# A minibinder against an Arm DNA-binding domain

The surface covered by this binder joined a stretch of β-strand, with backbone groups open to hydrogen bonding, to a largely hydrophobic helical face bordered by acidic residues. It belonged to the target, an Arm DNA-binding domain-containing protein from Enterobacterales.

Target sequence: MTQYRQQNNKNDGITQRNTDVLTDKKLKSLKPEGKLYKLSDRDGLYVAVSKTGVISFRYDYRFNRCRDTITFGRYSDDGITLAEARNLLLEAKKLLNSGVSPASS

Starting minibinder, 85 residues: GKKARRRAVRRYIRRLYPYMPQDASIAFAIQLKLAEKRGKELTLKRVRRIFRRAMRENPPPGYDEEAMEELAEELQAEEEEAEEQ

Modelled complex:
Amino acid sequence: MTQYRQQNNKNDGITQRNTDVLTDKKLKSLKPEGKLYKLSDRDGLYVAVSKTGVISFRYDYRFNRCRDTITFGRYSDDGITLAEARNLLLEAKKLLNSGVSPASS
Amino acid sequence: GKKARRRAVRRYIRRLYPYMPQDASIAFAIQLKLAEKRGKELTLKRVRRIFRRAMRENPPPGYDEEAMEELAEELQAEEEEAEEQ
Repeated sequence: MTQYRQQNNKNDGITQRNTDVLTDKKLKSLKPEGKLYKLSDRDGLYVAVSKTGVISFRYDYRFNRCRDTITFGRYSDDGITLAEARNLLLEAKKLLNSGVSPASS
Repeated sequence: GKKARRRAVRRYIRRLYPYMPQDASIAFAIQLKLAEKRGKELTLKRVRRIFRRAMRENPPPGYDEEAMEELAEELQAEEEEAEEQ
């Protein structure tokens, strides 16, 4: 885990959603906030928490000057765990680096 | 038999990829791997379910969910017929 200090020059806590890595306890405690918000994990993985409280694992990347987002799945009973999301990110990065093969399955 | 069923599933997977943009195709591929790691058999129905979820969560511009569901259903039916032979 790389821990760069968010000691920046800004208001502490108000704009600071970029904290240490996520934990299951943290994820289970998340509440809807009236609009979508995001919390970072590591290696570019983050969660998005919707207005209704749906938590999804996402990764933002650039491809040919365009920014895109991959949604891996939800943190839910029928979804994926935090550990699985971290592993899926590694697999997704491999596919992105290789140019994505449709027959990879 | 079992080989025919597995071949039908692999062919179904291959036939679905051209309809997915890059983000959906990556999500689909990694979810297939996750299902296998969890010990789930990859049946035609499970693959279709994973495809629907990947596309809903990563929709291409102008995504028509109903049209995609019809397509996935048609391809599934074709593979089911081939499996029986």

All structures and binding outcomes here were computed rather than measured.

In the starting model, binder helix 2 laid I26, I30 and L34 along the hydrophobic face, while the end of helix 3 and the following loop met the strand. Each mutant was made from the incumbent, the best design at that point, and its substitutions were carried forward only if it became the new incumbent.

## 1. N58L

Versus the incumbent, the N58L mutant was predicted to be the weaker binder. Binder N58, in the loop after helix 3, had rested against target T71 and hydrogen-bonded to its backbone. With leucine, the binder adopted a different pose, where residue 58 touched target N64 and made a backbone hydrogen bond to it. The asparagine amide may have helped hold the binder in register with the strand.

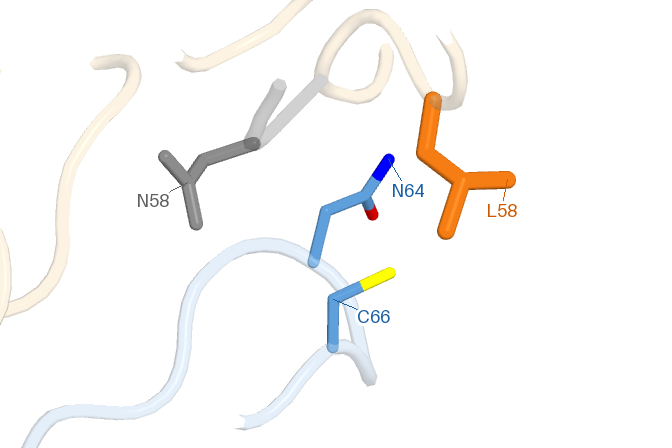
N58L with target N64 and C66, the old binder laid onto the new pose; the old side chain is gray, the new one orange and target residues blue. In every panel, a dashed line is a polar contact in that particular model; the discussion ignores those that don't recur across predictions.

## 2. R38L

Were the binder to take on R38L, the predicted result would be a large loss of binding. On helix 2, R38 had formed a salt bridge with target E84 and a hydrogen bond to the backbone of target G79. Leucine, shorter and nonpolar, could supply neither, and the mutant could not be placed reliably on the target.

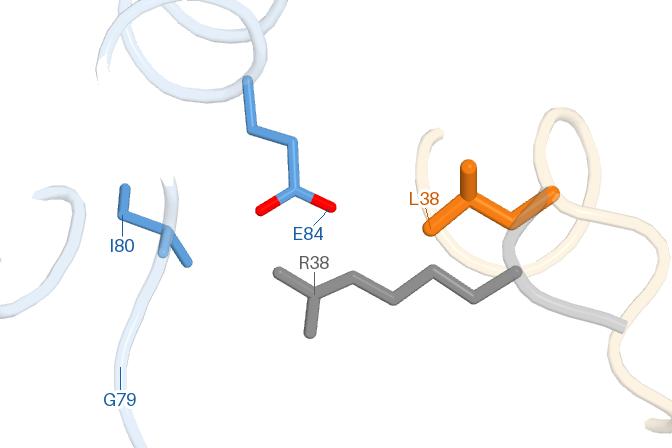
R38L with target G79, I80 and E84.

## 3. Q31W

In summary, Q31W was a predicted setback. Q31, on helix 2, had hydrogen-bonded to the backbone of target F72. Tryptophan kept that bond and added packing against target G79 and I80, while binder K33 gained a salt bridge to target E91. These gains did not explain the decline, though the rigid indole may have been an awkward fit.

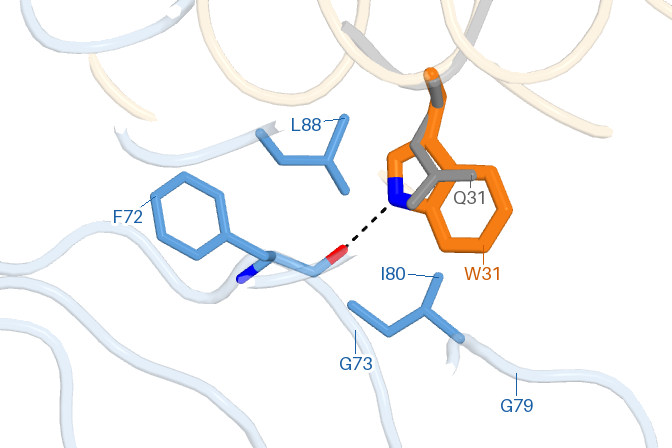
Q31W with target F72, G79, I80 and L88.

## 4. R14L

In modelled binding, the R14L mutant underperformed the incumbent by a wide margin. R14, on helix 1, had only grazed target A103, yet with leucine no trustworthy complex emerged. So faint a contact could not account for this; the arginine perhaps mattered to the binder's own fold or overall charge.

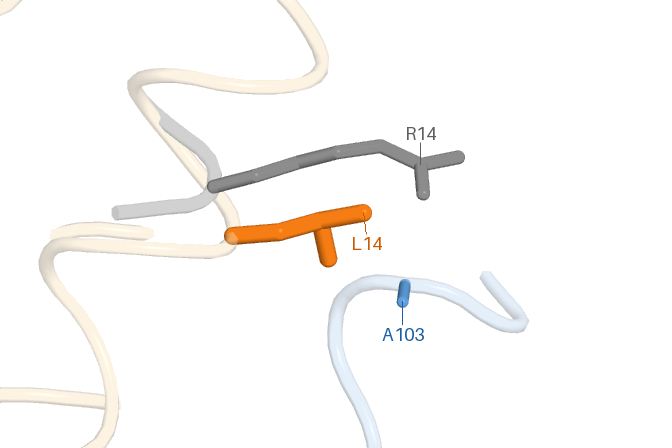
R14L with target A103.

## 5. Q31F

Following Q31F, the target was expected to be bound far worse than by the incumbent. Unlike glutamine or tryptophan, phenylalanine had no side-chain donor for the backbone of target F72, and the binder's placement became uncertain. The milder decline with tryptophan suggested that this hydrogen bond mattered.

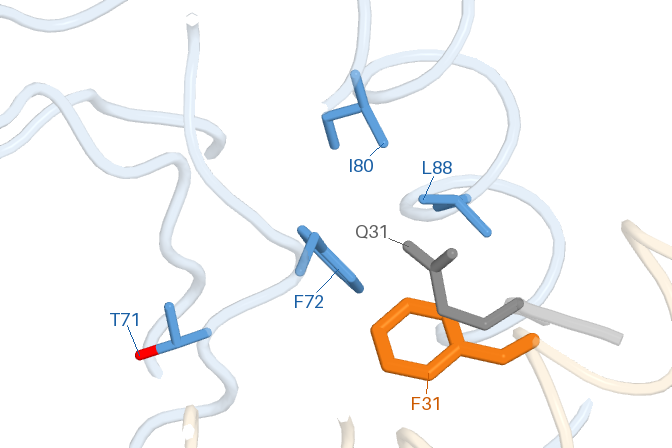
Q31F with target T71, F72, I80 and L88.

## 6. R38Y

Carrying R38Y, the binder was predicted to bind the target much less readily. No dependable pose was found. Tyrosine could in principle donate a hydrogen bond to target G79, as arginine had, but offered no charge to pair with target E84. Together with R38L, this pointed to a need for a long, positive side chain.

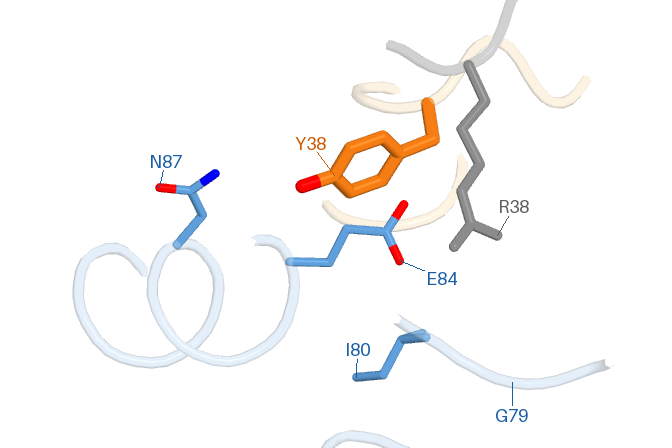
R38Y with target G79, I80, E84 and N87.

## 7. I26T

Versus the incumbent, I26T gave a far weaker predicted binder. I26, on helix 2, had nestled among target I70, A92, L95 and L96, where strand met helix. The threonine mutant had no well-defined position on the target, plausibly because a smaller side chain underfilled this greasy patch and brought a hydroxyl into it.

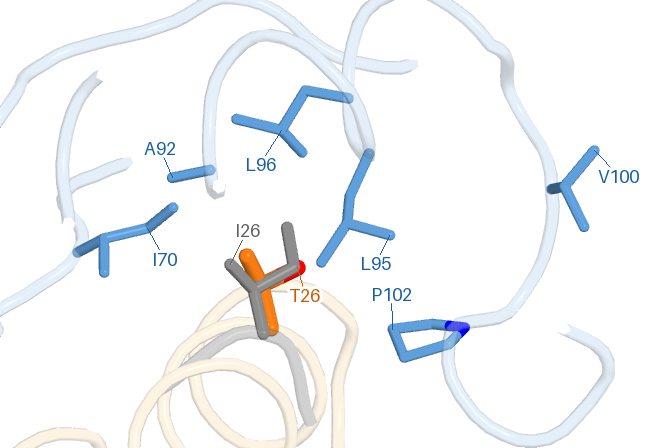
I26T with target I70, A92, L95 and L96.

## 8. N58E

Were N58E adopted, the computed result would be a severe loss of binding. The mutant yielded no credible complex. Asparagine could donate a hydrogen bond to the backbone of target T71, whereas glutamate's carboxylate could only accept one, and its charge was probably costly to bury against the strand.

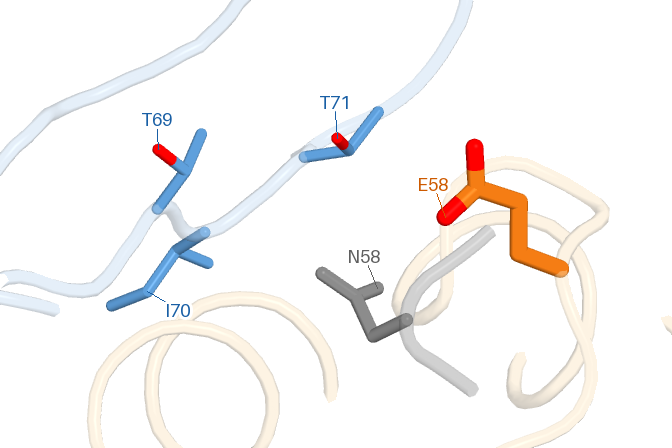
N58E with target T69, I70 and T71, the mutant laid onto the earlier design's pose.

## 9. Q31R

In summary, Q31R was a predicted improvement, and the mutant became the incumbent. Arginine preserved the hydrogen bond to the backbone of target F72 and reached target D78, packing against it and forming a salt bridge. A flexible, positive donor apparently suited this acidic loop. Binder K33 also paired with target E91, although the same pairing had not rescued Q31W.

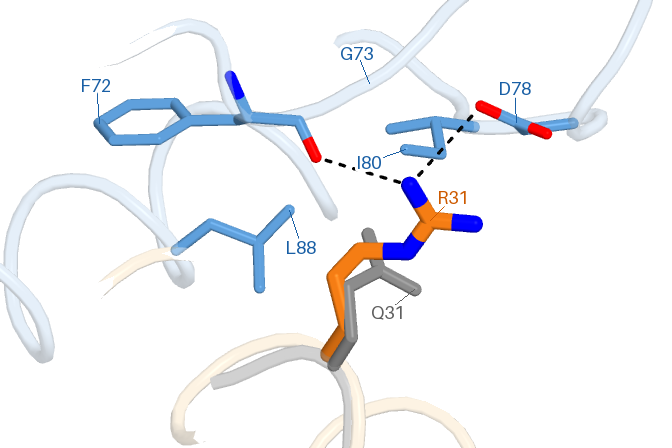
Q31R with target F72, D78, I80 and L88.

## 10. I30A

The I30A mutant outperformed the incumbent in predicted binding and replaced it, with Q31R retained. In the middle of helix 2, I30 had contacted target F72, L88, E91 and A92; alanine reached only E91 and A92. Binder R31, K33 and L34 gained packing against target L88, E91 and N87, respectively, so the smaller residue may have let the helix settle closer. The gain came even though binder I26 left target L95 and R31 lost its packing and salt bridge with target D78.

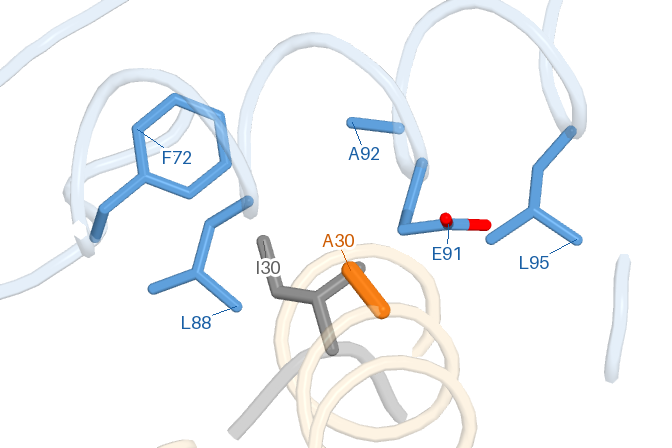
I30A with target F72, L88, E91 and A92.

## 11. A29F+K33H

Following A29F+K33H, the target was expected to be bound about as well as by the incumbent, which stayed in place. On helix 2, A29 had touched target P102 and K33 had touched target E91. The new rings leaned on target L95 instead, and binder Y17 lost contact with target A103. The exchanges may have roughly cancelled out.

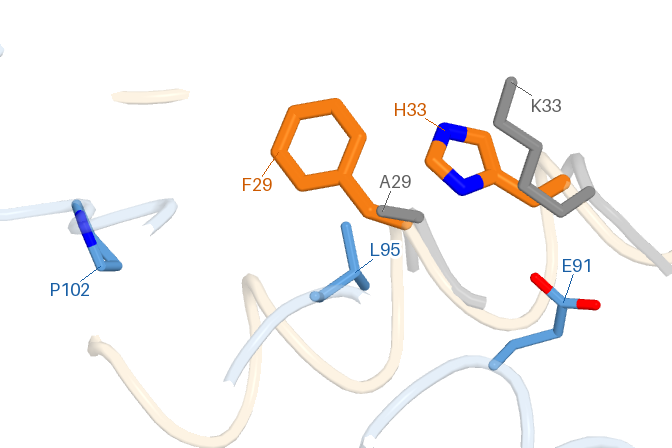
A29F+K33H with target E91, L95 and P102.

## 12. N58R

With N58R, the binder was modelled as binding far less readily. Arginine gave up the hydrogen bond and packing at target T71 and found no lasting partner. Binder R56 moved against T71, but binder E57 lost its packing against target T71 and G73 and its salt bridge to target R74. Arginine could donate hydrogen bonds, so asparagine's compact, neutral shape probably mattered too.

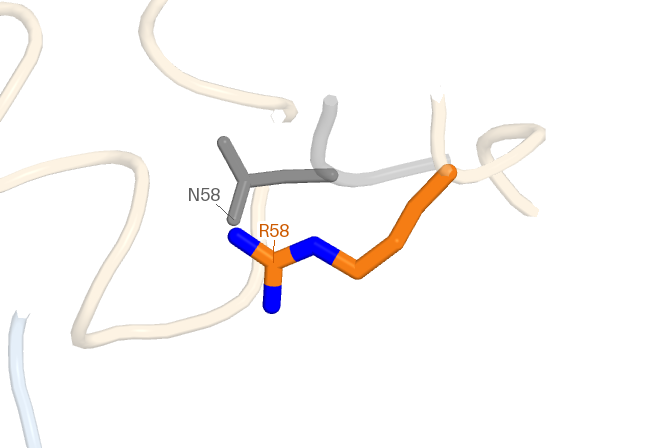
N58R, the old binder laid onto the new pose, with no target residue near enough to draw.

## 13. Q22Y+K37Y

Versus the incumbent, Q22Y+K37Y was predicted to be much the weaker binder. Near the start of helix 2, Q22 had hydrogen-bonded to target Y61 and touched target F63; tyrosine lay against target Y61 and L96 without that bond. Further along, binder K37 traded its packing and salt bridge with target E91 for a tyrosine hydrogen bond. Removing the lysine's charge from beside target K94 did not compensate, nor did binder I26 regaining target L95. Either substitution, or both, could have been responsible.

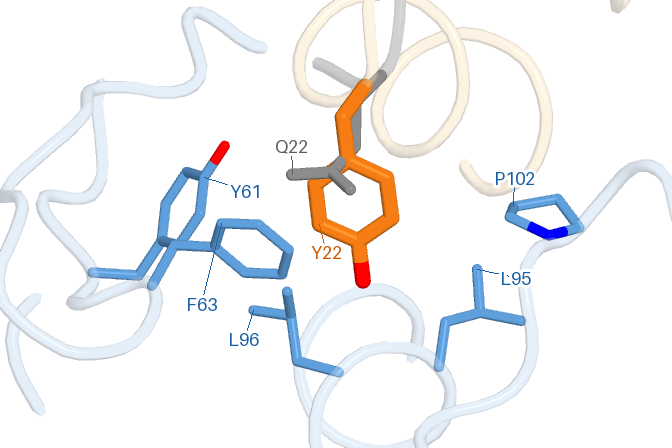
Q22Y with target Y61, F63, L95 and L96.

## 14. E57P

Were the binder to take on E57P, the expected result would be a steep loss of binding. At the end of helix 3, E57 had lain against target T71 and G73 and formed a salt bridge with target R74. Proline made no persistent contact, and neighbouring N58 lost its hold on T71, although binder D23 gained contact with target Y61. Besides removing the charge, proline may have distorted the turn that presented N58.

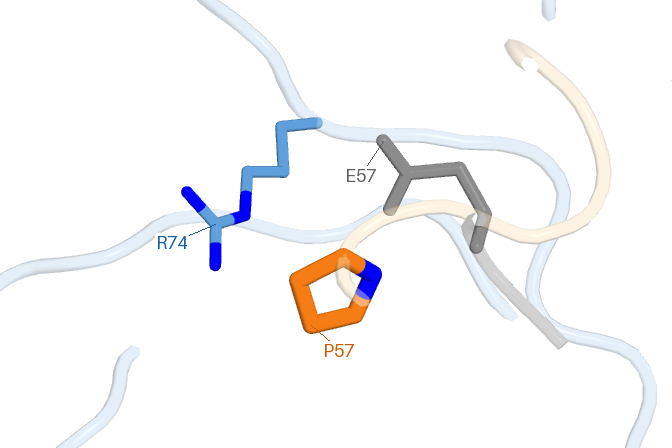
E57P with target R74, the old binder laid onto the new pose.

## 15. A27I

A27I amounted to a setback in predicted binding. A27, on helix 2, had just brushed target I70 and T71, whereas isoleucine pressed against target F72 and L88. Binder L34 gained packing against target E91 as binder K37 lost it, and the salt bridge from binder E57 to target R74 disappeared. The branched side chain may have wedged the helix out of its preferred seat.

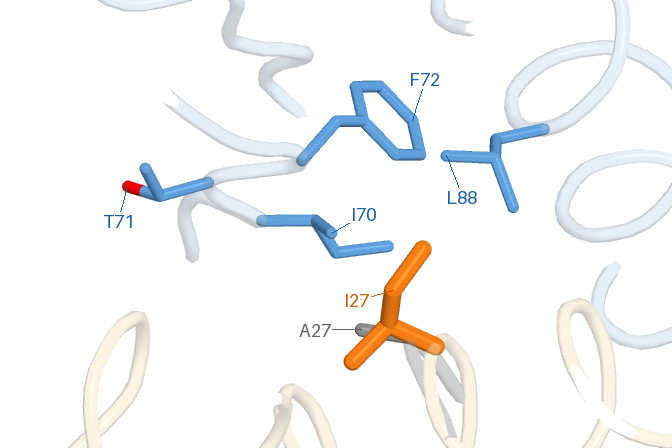
A27I with target I70, T71, F72 and L88.

## 16. D23Y+A54V

The D23Y+A54V mutant outperformed the incumbent in computed binding, and both substitutions were carried forward. On helix 2, D23 had touched target I70 while sitting close to the like charge of target D68. Tyrosine removed that repulsion and spread across target Y61, D68 and I70. Binder Q22, A30 and R31 gained packing against target Y61, L88 and D78, respectively, while binder L34 lost packing against target N87, and binder K37 eased away from target E91 and K94. Position 54, on helix 3, had no stable target contact before or after. D23Y was thus the likelier cause, but it was never tested alone.

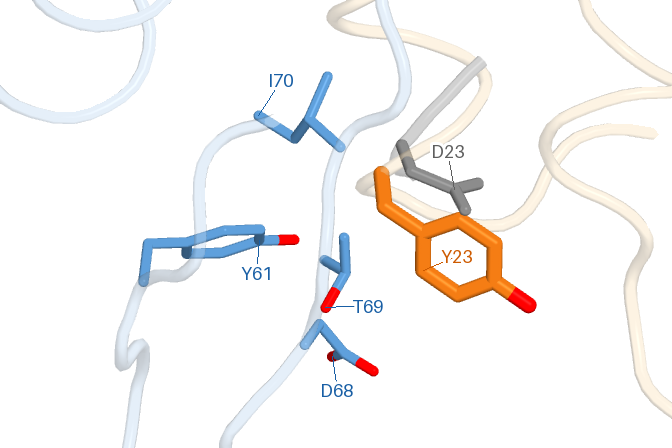
D23Y with target Y61, D68 and I70.

## 17. Q22N

Following Q22N, predicted binding was about level with that of the incumbent, which was kept. The shorter amide still hydrogen-bonded to target Y61 and touched target F63, though it no longer packed against Y61. Binder Y23 added a backbone hydrogen bond to Y61, while binder R31 lost its contacts with target D78 and I80, salt bridge included. Either amide seemed able to serve here.

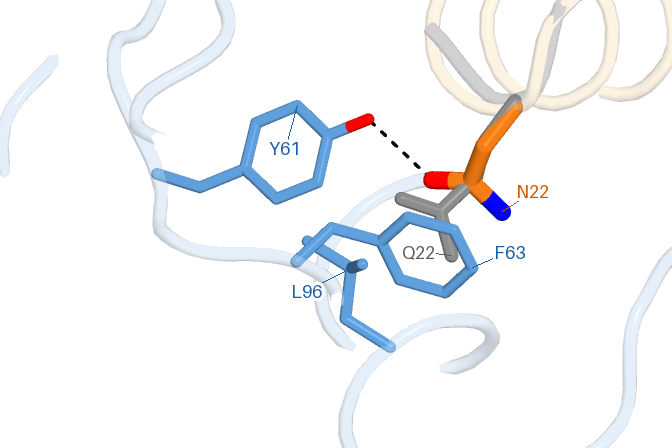
Q22N with target Y61, F63 and L96.

## 18. R53Y+N58L

Bearing R53Y+N58L, the binder was predicted to bind far less readily. On helix 3, R53 had formed a salt bridge with target D78; tyrosine touched target G73 instead. Leucine at 58 abandoned target T71, hydrogen bond included, for target T69. Binder R31 also parted from D78, and binder Q22 lost packing against target Y61. N58L alone had been unfavorable in the starting design and probably contributed, but the share due to R53Y was unresolved.

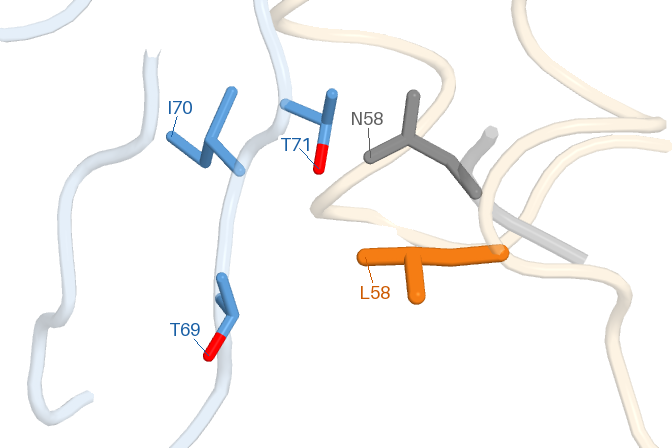
N58L with target T69, I70 and T71.

## The final design and what the target wanted

The best design carried D23Y+I30A+Q31R+A54V. It was predicted to bind far better than the starting design, and its interface was modelled with confidence.

Final sequence: GKKARRRAVRRYIRRLYPYMPQYASIAFAARLKLAEKRGKELTLKRVRRIFRRVMRENPPPGYDEEAMEELAEELQAEEEEAEEQ

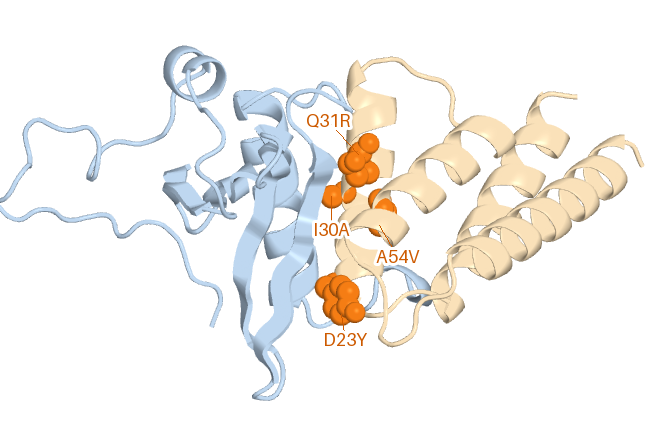
The final complex, with the target pale blue, the binder pale orange and side chains that differ from the start as orange spheres.

The predictions favored a helix 2 that fitted closely against the target's hydrophobic face, with nonpolar bulk at binder position 26 and small residues at 27 and 30. L34 also packed there but was never varied. At 23 they appeared to prefer an uncharged aromatic to an acid beside target D68, with the caveat that A54V came along.

Around that core, they favored specific polar partners: an amide at binder 22 for target Y61, arginine at 31 for the target's F72 backbone and nearby D78, and arginine at 38 for target G79 and E84. Along the strand, they preferred binder E57 opposite target R74, and N58 against target T71 over every replacement tried.

They disfavored aromatics at binder 31, uncharged replacements at 38, threonine at 26, isoleucine at 27, proline at 57 and, for reasons the contacts left unclear, leucine at 14. Added packing alone was no assurance of better predicted binding, especially when it came at the cost of a hydrogen bond or salt bridge.